# Designing a minibinder against an Actinomycetes PH domain-containing protein

The surface this binder covers is a patch of beta strands, together with a neighbouring helix and the loop that follows it, on a PH domain-containing protein from Actinomycetes. The binder is a helical miniprotein of 94 residues. Nothing here is measured in an experiment: the structures and the effects on binding are all computed predictions.

Target sequence: METETAAADQEPRPVVDGPVFEVSDRRSSITVDGTGVIFRLDDETAEFDWPEIGAVETNTPRFGRRLSVSVYTTSRRSYDVHIEAPSRSLLKQWVTDLDTALDSYFEDTKTTD

Starting binder sequence: SKEVKKLIEYFKRELEEAETRGFIIFALLEAFNAAIELKRAGKDEDAYKLMDFALEQYKKYAGKEIKLLGAINRAIEAFKGTKYEEILKEILNQ

Each round makes one or more mutations in the template, meaning the best design so far. Mutations are always in the binder, and residues of the target are identified as such. The first template is the starting design, which cannot be placed on the target with confidence.

## Helix 2, the loop before helix 4 and the surrounding scaffold

Round 1. Would F26Y, K67E, K80E and L92I disrupt binding to the target?

Prediction: Yes, modelled binding suffers, and the template stays. The mutations add a hydroxyl to a ring in helix 2, reverse two charges in loops and alter a side chain's branching in helix 5. Neither design has a reliable pose, so contacts cannot explain the loss.

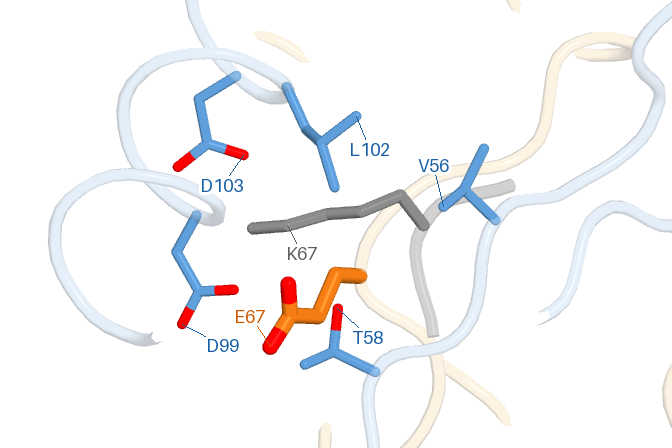
K67E is shown with target V56, T58, D99, L102 and D103, with the old side chain in gray, the new one in orange and target residues in blue. Dashes in these pictures mark polar contacts in a single prediction; a bond that most other predictions lack is treated as absent in the text.

Round 2. What do F26K, E30D, K67G and N73E do to binding?

Prediction: They weaken computed binding and are dropped. Helix 2 trades a ring for a positive charge and has an acid shortened, the loop loses a lysine, and helix 4 gains an acid. With both placements uncertain, the cause remains open.

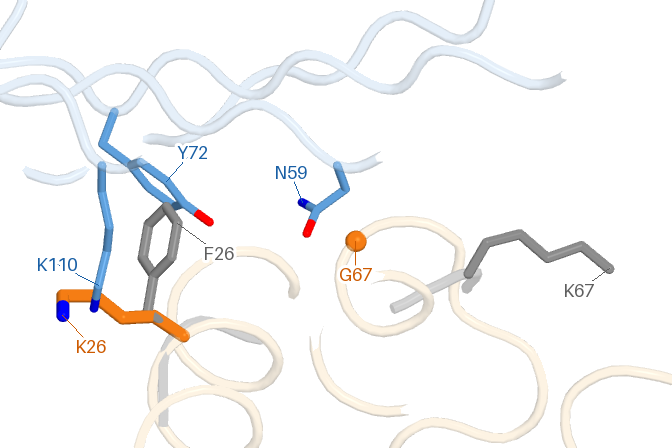
F26K and K67G are shown with target N59, Y72 and K110, the old binder laid onto the new pose.

Round 3. Do R21Q, F26L and L69K give better affinity than the template has?

Prediction: No, predicted affinity is poorer. Helix 2 loses a positive charge and an aromatic ring, while a hydrophobic position in helix 4 becomes charged. There is no trustworthy interface in which to separate these effects.

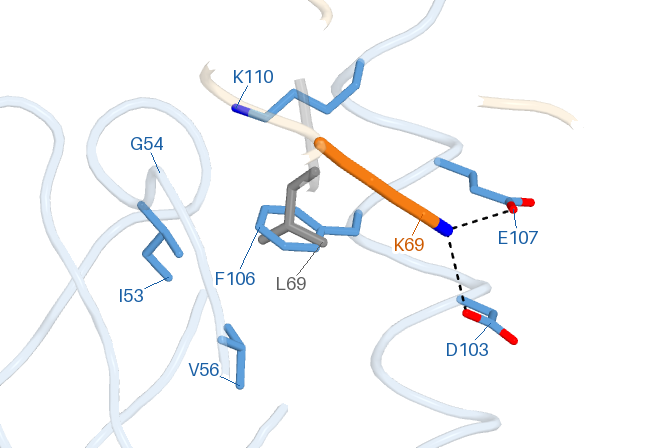
L69K is shown with target residues including I53, V56, D103 and F106.

Round 4. Is L68M tolerated without loss of affinity?

Prediction: Yes, expected affinity is about unchanged, and the template keeps its leucine. Methionine is a similarly sized but more flexible hydrophobic residue for this loop position, and the binder's placement remains unresolved.

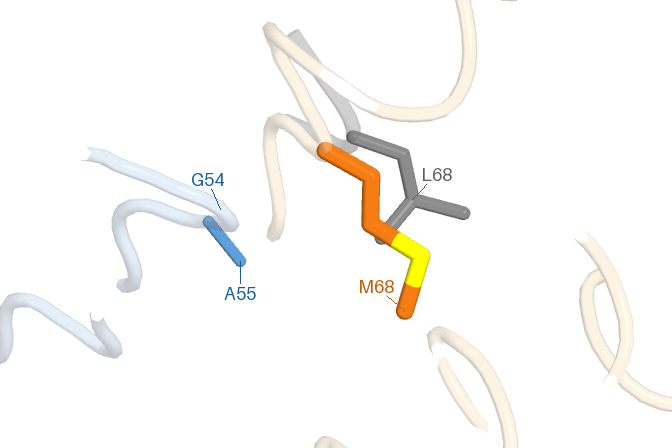
L68M is shown with target G54 and A55.

Round 5. Would I91L make the binder better?

Prediction: Probably not; it looks unchanged, and the template stands. This swap in helix 5 preserves size and hydrophobicity, and neither version docks convincingly.

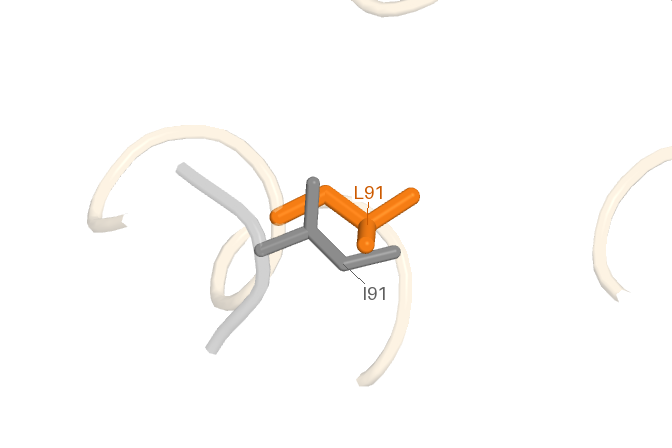
I91L is shown with no target residue close enough to draw.

Round 6. How do R21K, G22Y, E65G and N73D affect recognition of the target?

Prediction: Modelled recognition suffers, so none is kept. Helix 2 exchanges one basic residue for another and gains a bulky ring, the loop loses an acid, and helix 4 gains one. Without a dependable pose, no contact can be blamed.

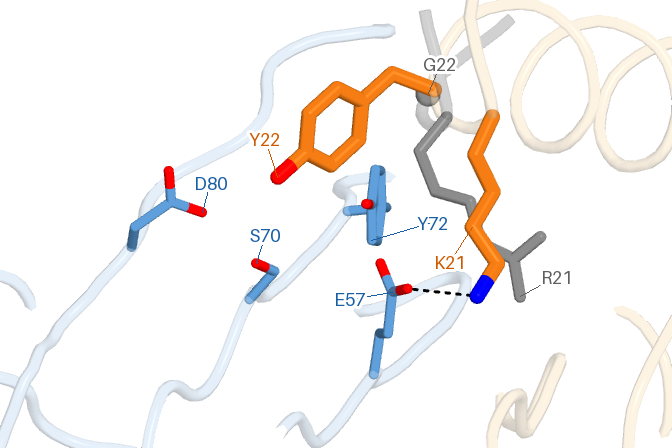
R21K and G22Y are shown with target E57, S70, Y72 and D80.

Round 7. Would I8F, E65G, I66V and L69I disrupt binding?

Prediction: No, they enhance predicted binding, and this design becomes the template. The binder now takes a well-defined position, with its loop along a target strand. G65 forms a backbone hydrogen bond with target T58, and V66 rests against target E57. In helix 4, I69 bonds backbone to backbone with target G54 and nestles among target W50, I53, G54, A55, V56 and F106. F8, in helix 1, makes no lasting contact.

Removing E65 may ease repulsion from target E57 and let the backbones pair. However, E65G is also part of the unsuccessful round 6, and the credit belongs to the four mutations together.

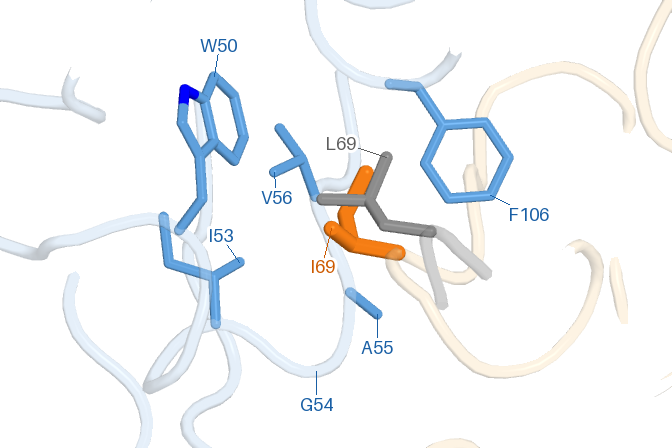
L69I is shown with target W50, I53, G54, A55, V56 and F106.

## The target's strands and neighbouring helix

Round 8. What do F26E, K67I, I69P and N73E do to binding?

Prediction: They weaken computed binding greatly and are discarded. In the template, F26 lies against target Y72, R76 and R77. K67 pairs its backbone with target V56, leans on target D99 and L102, and forms a salt bridge with target D103. N73 hydrogen bonds to the backbone of target F106 and touches target K110.

The variant has no reliable pose. Isoleucine cannot form a salt bridge, proline lacks a backbone hydrogen bond donor, and glutamate is a poor substitute for a ring, so several causes are plausible.

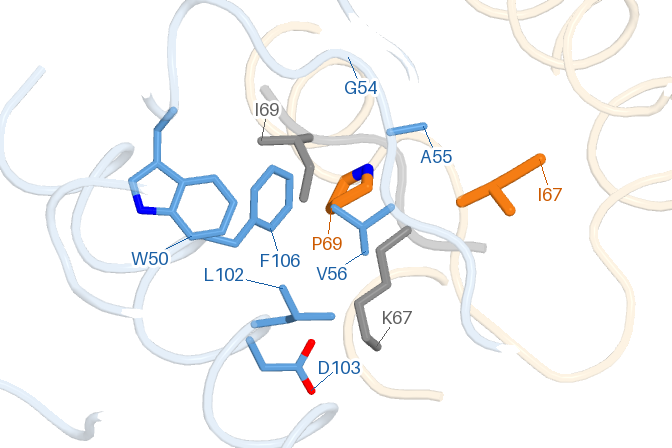
I69P and K67I are shown with target residues including G54, V56, D103 and F106, the variant laid onto the earlier design's pose.

Round 9. Does G22P give better affinity than the template has?

Prediction: No, predicted affinity is about equal, and the template is unchanged. G22 in helix 2 only grazes target Y72, whereas the proline ring sits against target Y72 and S78. Added contact does not necessarily make a better design.

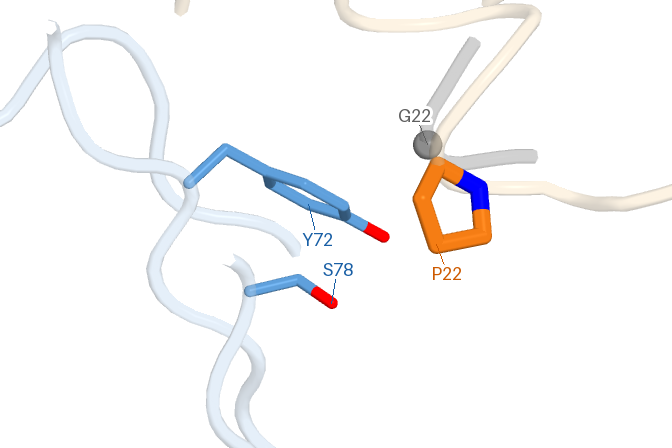
G22P is shown with target Y72 and S78.

Round 10. Is F26H tolerated without loss of affinity?

Prediction: No, expected affinity falls, and F26 stays. The phenylalanine fits against target Y72, R76 and R77, but with histidine the binder's placement becomes uncertain. This single mutation suggests that a smaller, more polar ring is less suited to the flat faces and hydrocarbon portions of tyrosine and arginine.

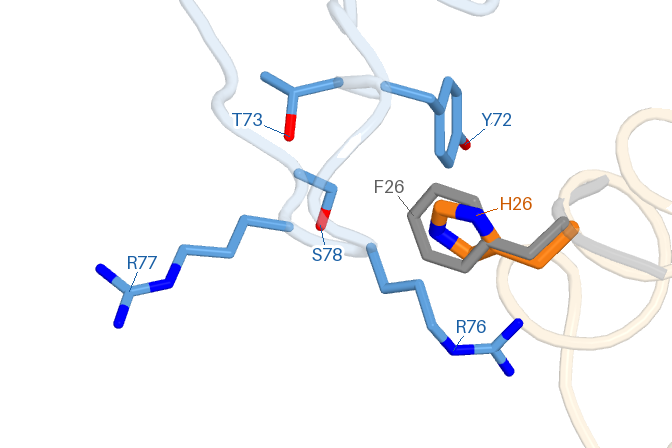
F26H is shown with target Y72, T73, R76, R77 and S78.

Round 11. Would K67E, I69M and N73K make the binder better?

Prediction: Probably not; it looks far worse and is set aside. The template's contacts through K67, I69 and N73 give way to an unresolved pose. Glutamate at 67 would face its former salt bridge partner, target D103, and lysine at 73 would approach target K110. Repulsion is a reasonable inference, though methionine at 69 may also contribute.

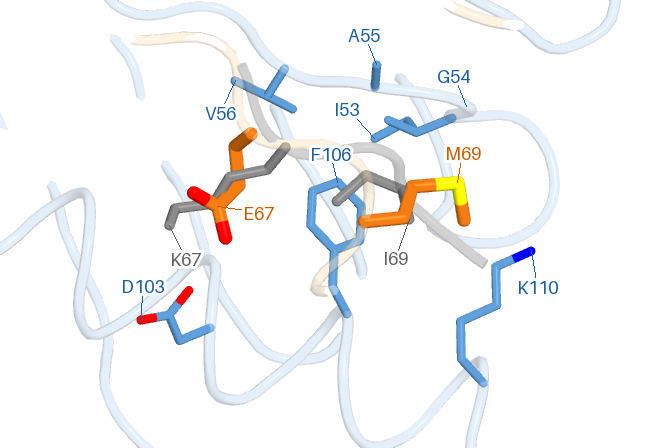
I69M and K67E are shown with target residues including V56, D103, F106 and K110.

Round 12. How is recognition of the target affected by I25W, F26W and L68V?

Prediction: Modelled recognition suffers badly, and the template stays. I25 and F26 both rest on target Y72, while L68 only brushes target G54 and A55. The variant no longer docks convincingly. Adjacent tryptophans may crowd this face of helix 2, although their effect cannot be separated from the valine's.

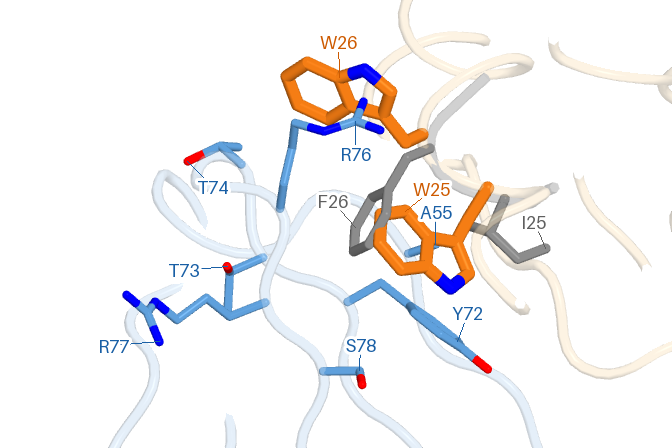
F26W and I25W are shown with target residues including Y72, R76 and R77, the variant laid onto the earlier design's pose.

## Along helix 2

Round 13. Would L29Q disrupt binding?

Prediction: Yes, predicted binding is impaired, and L29 stays. The leucine lies over target G54, and with glutamine there is no dependable pose. Glycine has no side chain, so leucine probably supplies a close nonpolar cover for the strand that a polar amide provides less well.

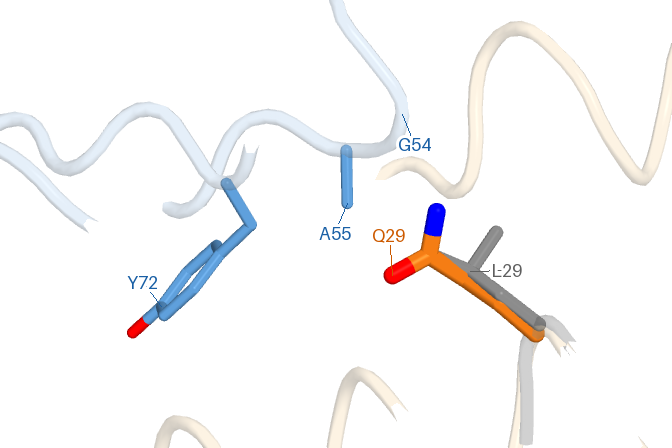
L29Q is shown with target G54, A55 and Y72.

Round 14. What does F23Q do to binding?

Prediction: It strengthens computed binding and joins the template. Neither phenylalanine nor glutamine at this helix 2 position touches the target consistently, so contacts do not explain the gain. One possibility is that a polar residue, comfortable in a helix, better suits a position outside the packed interface.

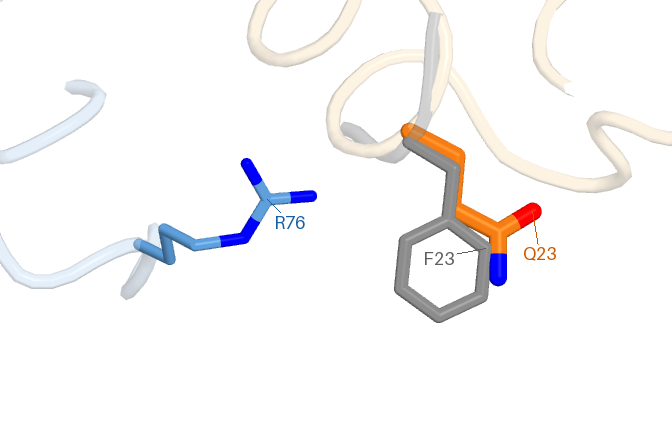
F23Q is shown with target R76.

Round 15. Does L29F give better affinity than the template has?

Prediction: No, expected affinity is much poorer, and leucine remains. Its contact with target G54 is replaced by an uncertain placement of the whole binder. Together with L29Q, this suggests that shape matters as well as hydrophobicity: a rigid ring may not fit so near the target's backbone.

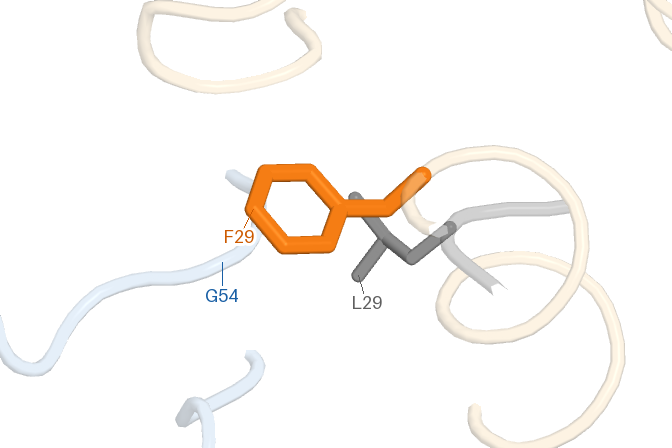
L29F is shown with target G54.

## Around target Y72, A55 and F106

Round 16. Are Y10K, G22P and L68M tolerated without loss of affinity?

Prediction: Yes, and predicted affinity even improves, so all three enter the template. P22 settles against target Y72 and S78, and M68 against target A55, where their predecessors make only glancing contact. Position 10 in helix 1 has no steady contact before or after. Meanwhile, I69 loses its packing against target I53, G54 and A55.

G22P and L68M are each neutral alone on earlier templates, so the gain could come from Y10K, from the combination or from the changed background.

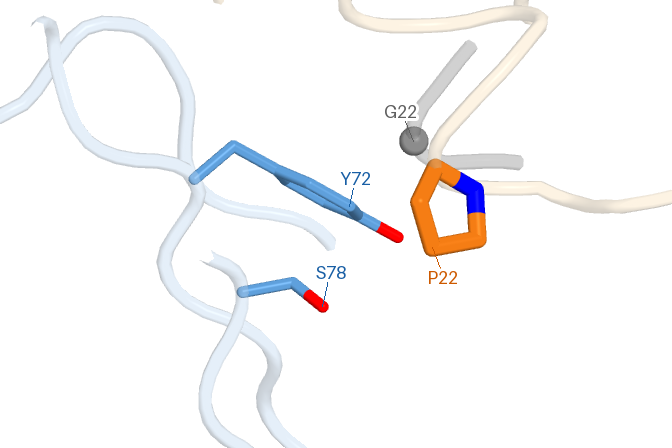
G22P is shown with target Y72 and S78.

Round 17. Would I69A make the binder better?

Prediction: Probably, yes, and A69 is carried forward. Isoleucine touches target W50 and F106, while alanine keeps the contact with target F106 only. Lost contact does not itself explain a gain. The smaller residue may let helix 4 sit more comfortably, and alanine generally favors a helix more than isoleucine does.

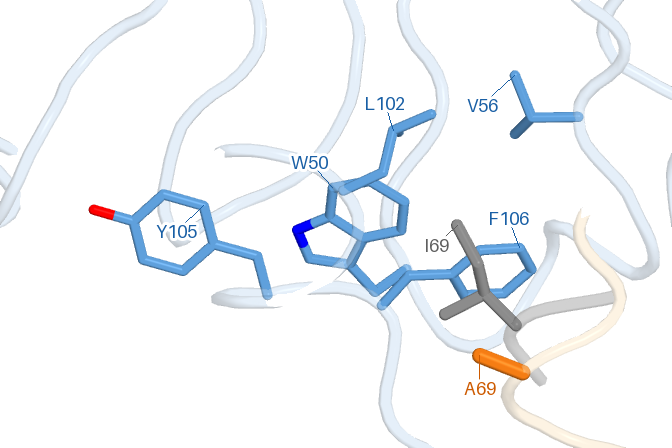
I69A is shown with target W50, V56, L102, Y105 and F106.

Round 18. What happens to recognition of the target with R21D, K67L and M68E?

Prediction: Modelled recognition suffers severely, and the template stands. There, R21 forms a salt bridge with target E57. K67 bridges to target D99 and D103, lies against target L102 and F106, and pairs its backbone with target V56. M68 now only skims target G54, A55 and F106.

The variant cannot be placed reliably. Removing two positive charges and adding two negative ones probably suits this acidic region poorly, though no single mutation is isolated.

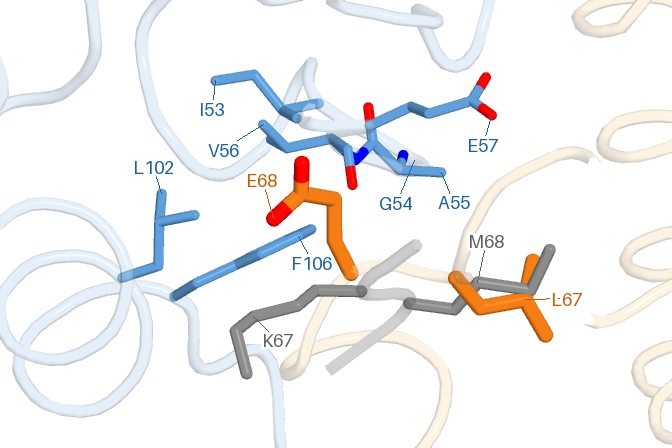
K67L and M68E are shown with target residues including V56, E57, L102 and F106, the variant laid onto the earlier design's pose.

Round 19. Would G70S disrupt binding?

Prediction: No, computed binding looks undisturbed, and the template keeps glycine. Either residue at this helix 4 position makes only faint contact with target F106, consistent with room for a small side chain that adds little.

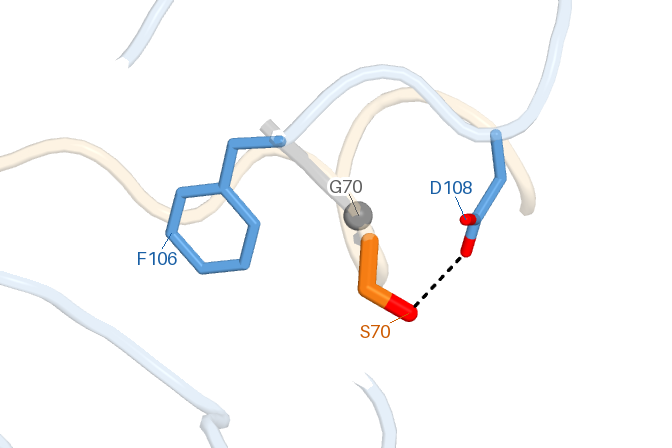
G70S is shown with target F106 and D108.

## The whole interface

The best design overall comes from round 17. Relative to the start, it carries I8F, Y10K, G22P, F23Q, E65G, I66V, L68M and L69A. It is predicted to be far better than the starting design, and its interface is modelled with confidence.

Final binder sequence: SKEVKKLFEKFKRELEEAETRPQIIFALLEAFNAAIELKRAGKDEDAYKLMDFALEQYKKYAGKGVKMAGAINRAIEAFKGTKYEEILKEILNQ

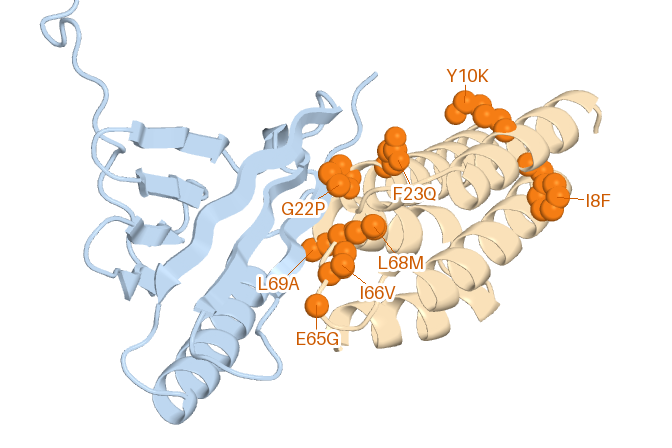
The whole final complex is shown with the target in pale blue, the binder in pale orange and the side chains that differ from the start as orange spheres.

What does this target want from a binder?

The predictions favor a loop that pairs with a target strand, with backbone hydrogen bonds from G65 to target T58 and from K67 to target V56, and with V66 resting on target E57. They also favor complementary charges: K67 beside target D99 and D103, R21 beside target E57, and E30 beside target R76. These charged positions are only ever mutated alongside others, so their individual importance is inferred.

On helix 2, the predictions favor a closely fitted hydrophobic face. P22, I25 and F26 gather around target Y72, and L29 covers target G54. Single mutations support phenylalanine at 26 and leucine at 29, while proline at 22 is neutral by itself. They also support a small alanine over isoleucine at 69, against target F106, and a polar glutamine over phenylalanine at 23, which has no steady contact.

The changes to avoid, on these predictions, are histidine at 26, glutamine or phenylalanine at 29, and combinations that put tryptophans at 25 and 26 or strip positive charge from 21 and 67.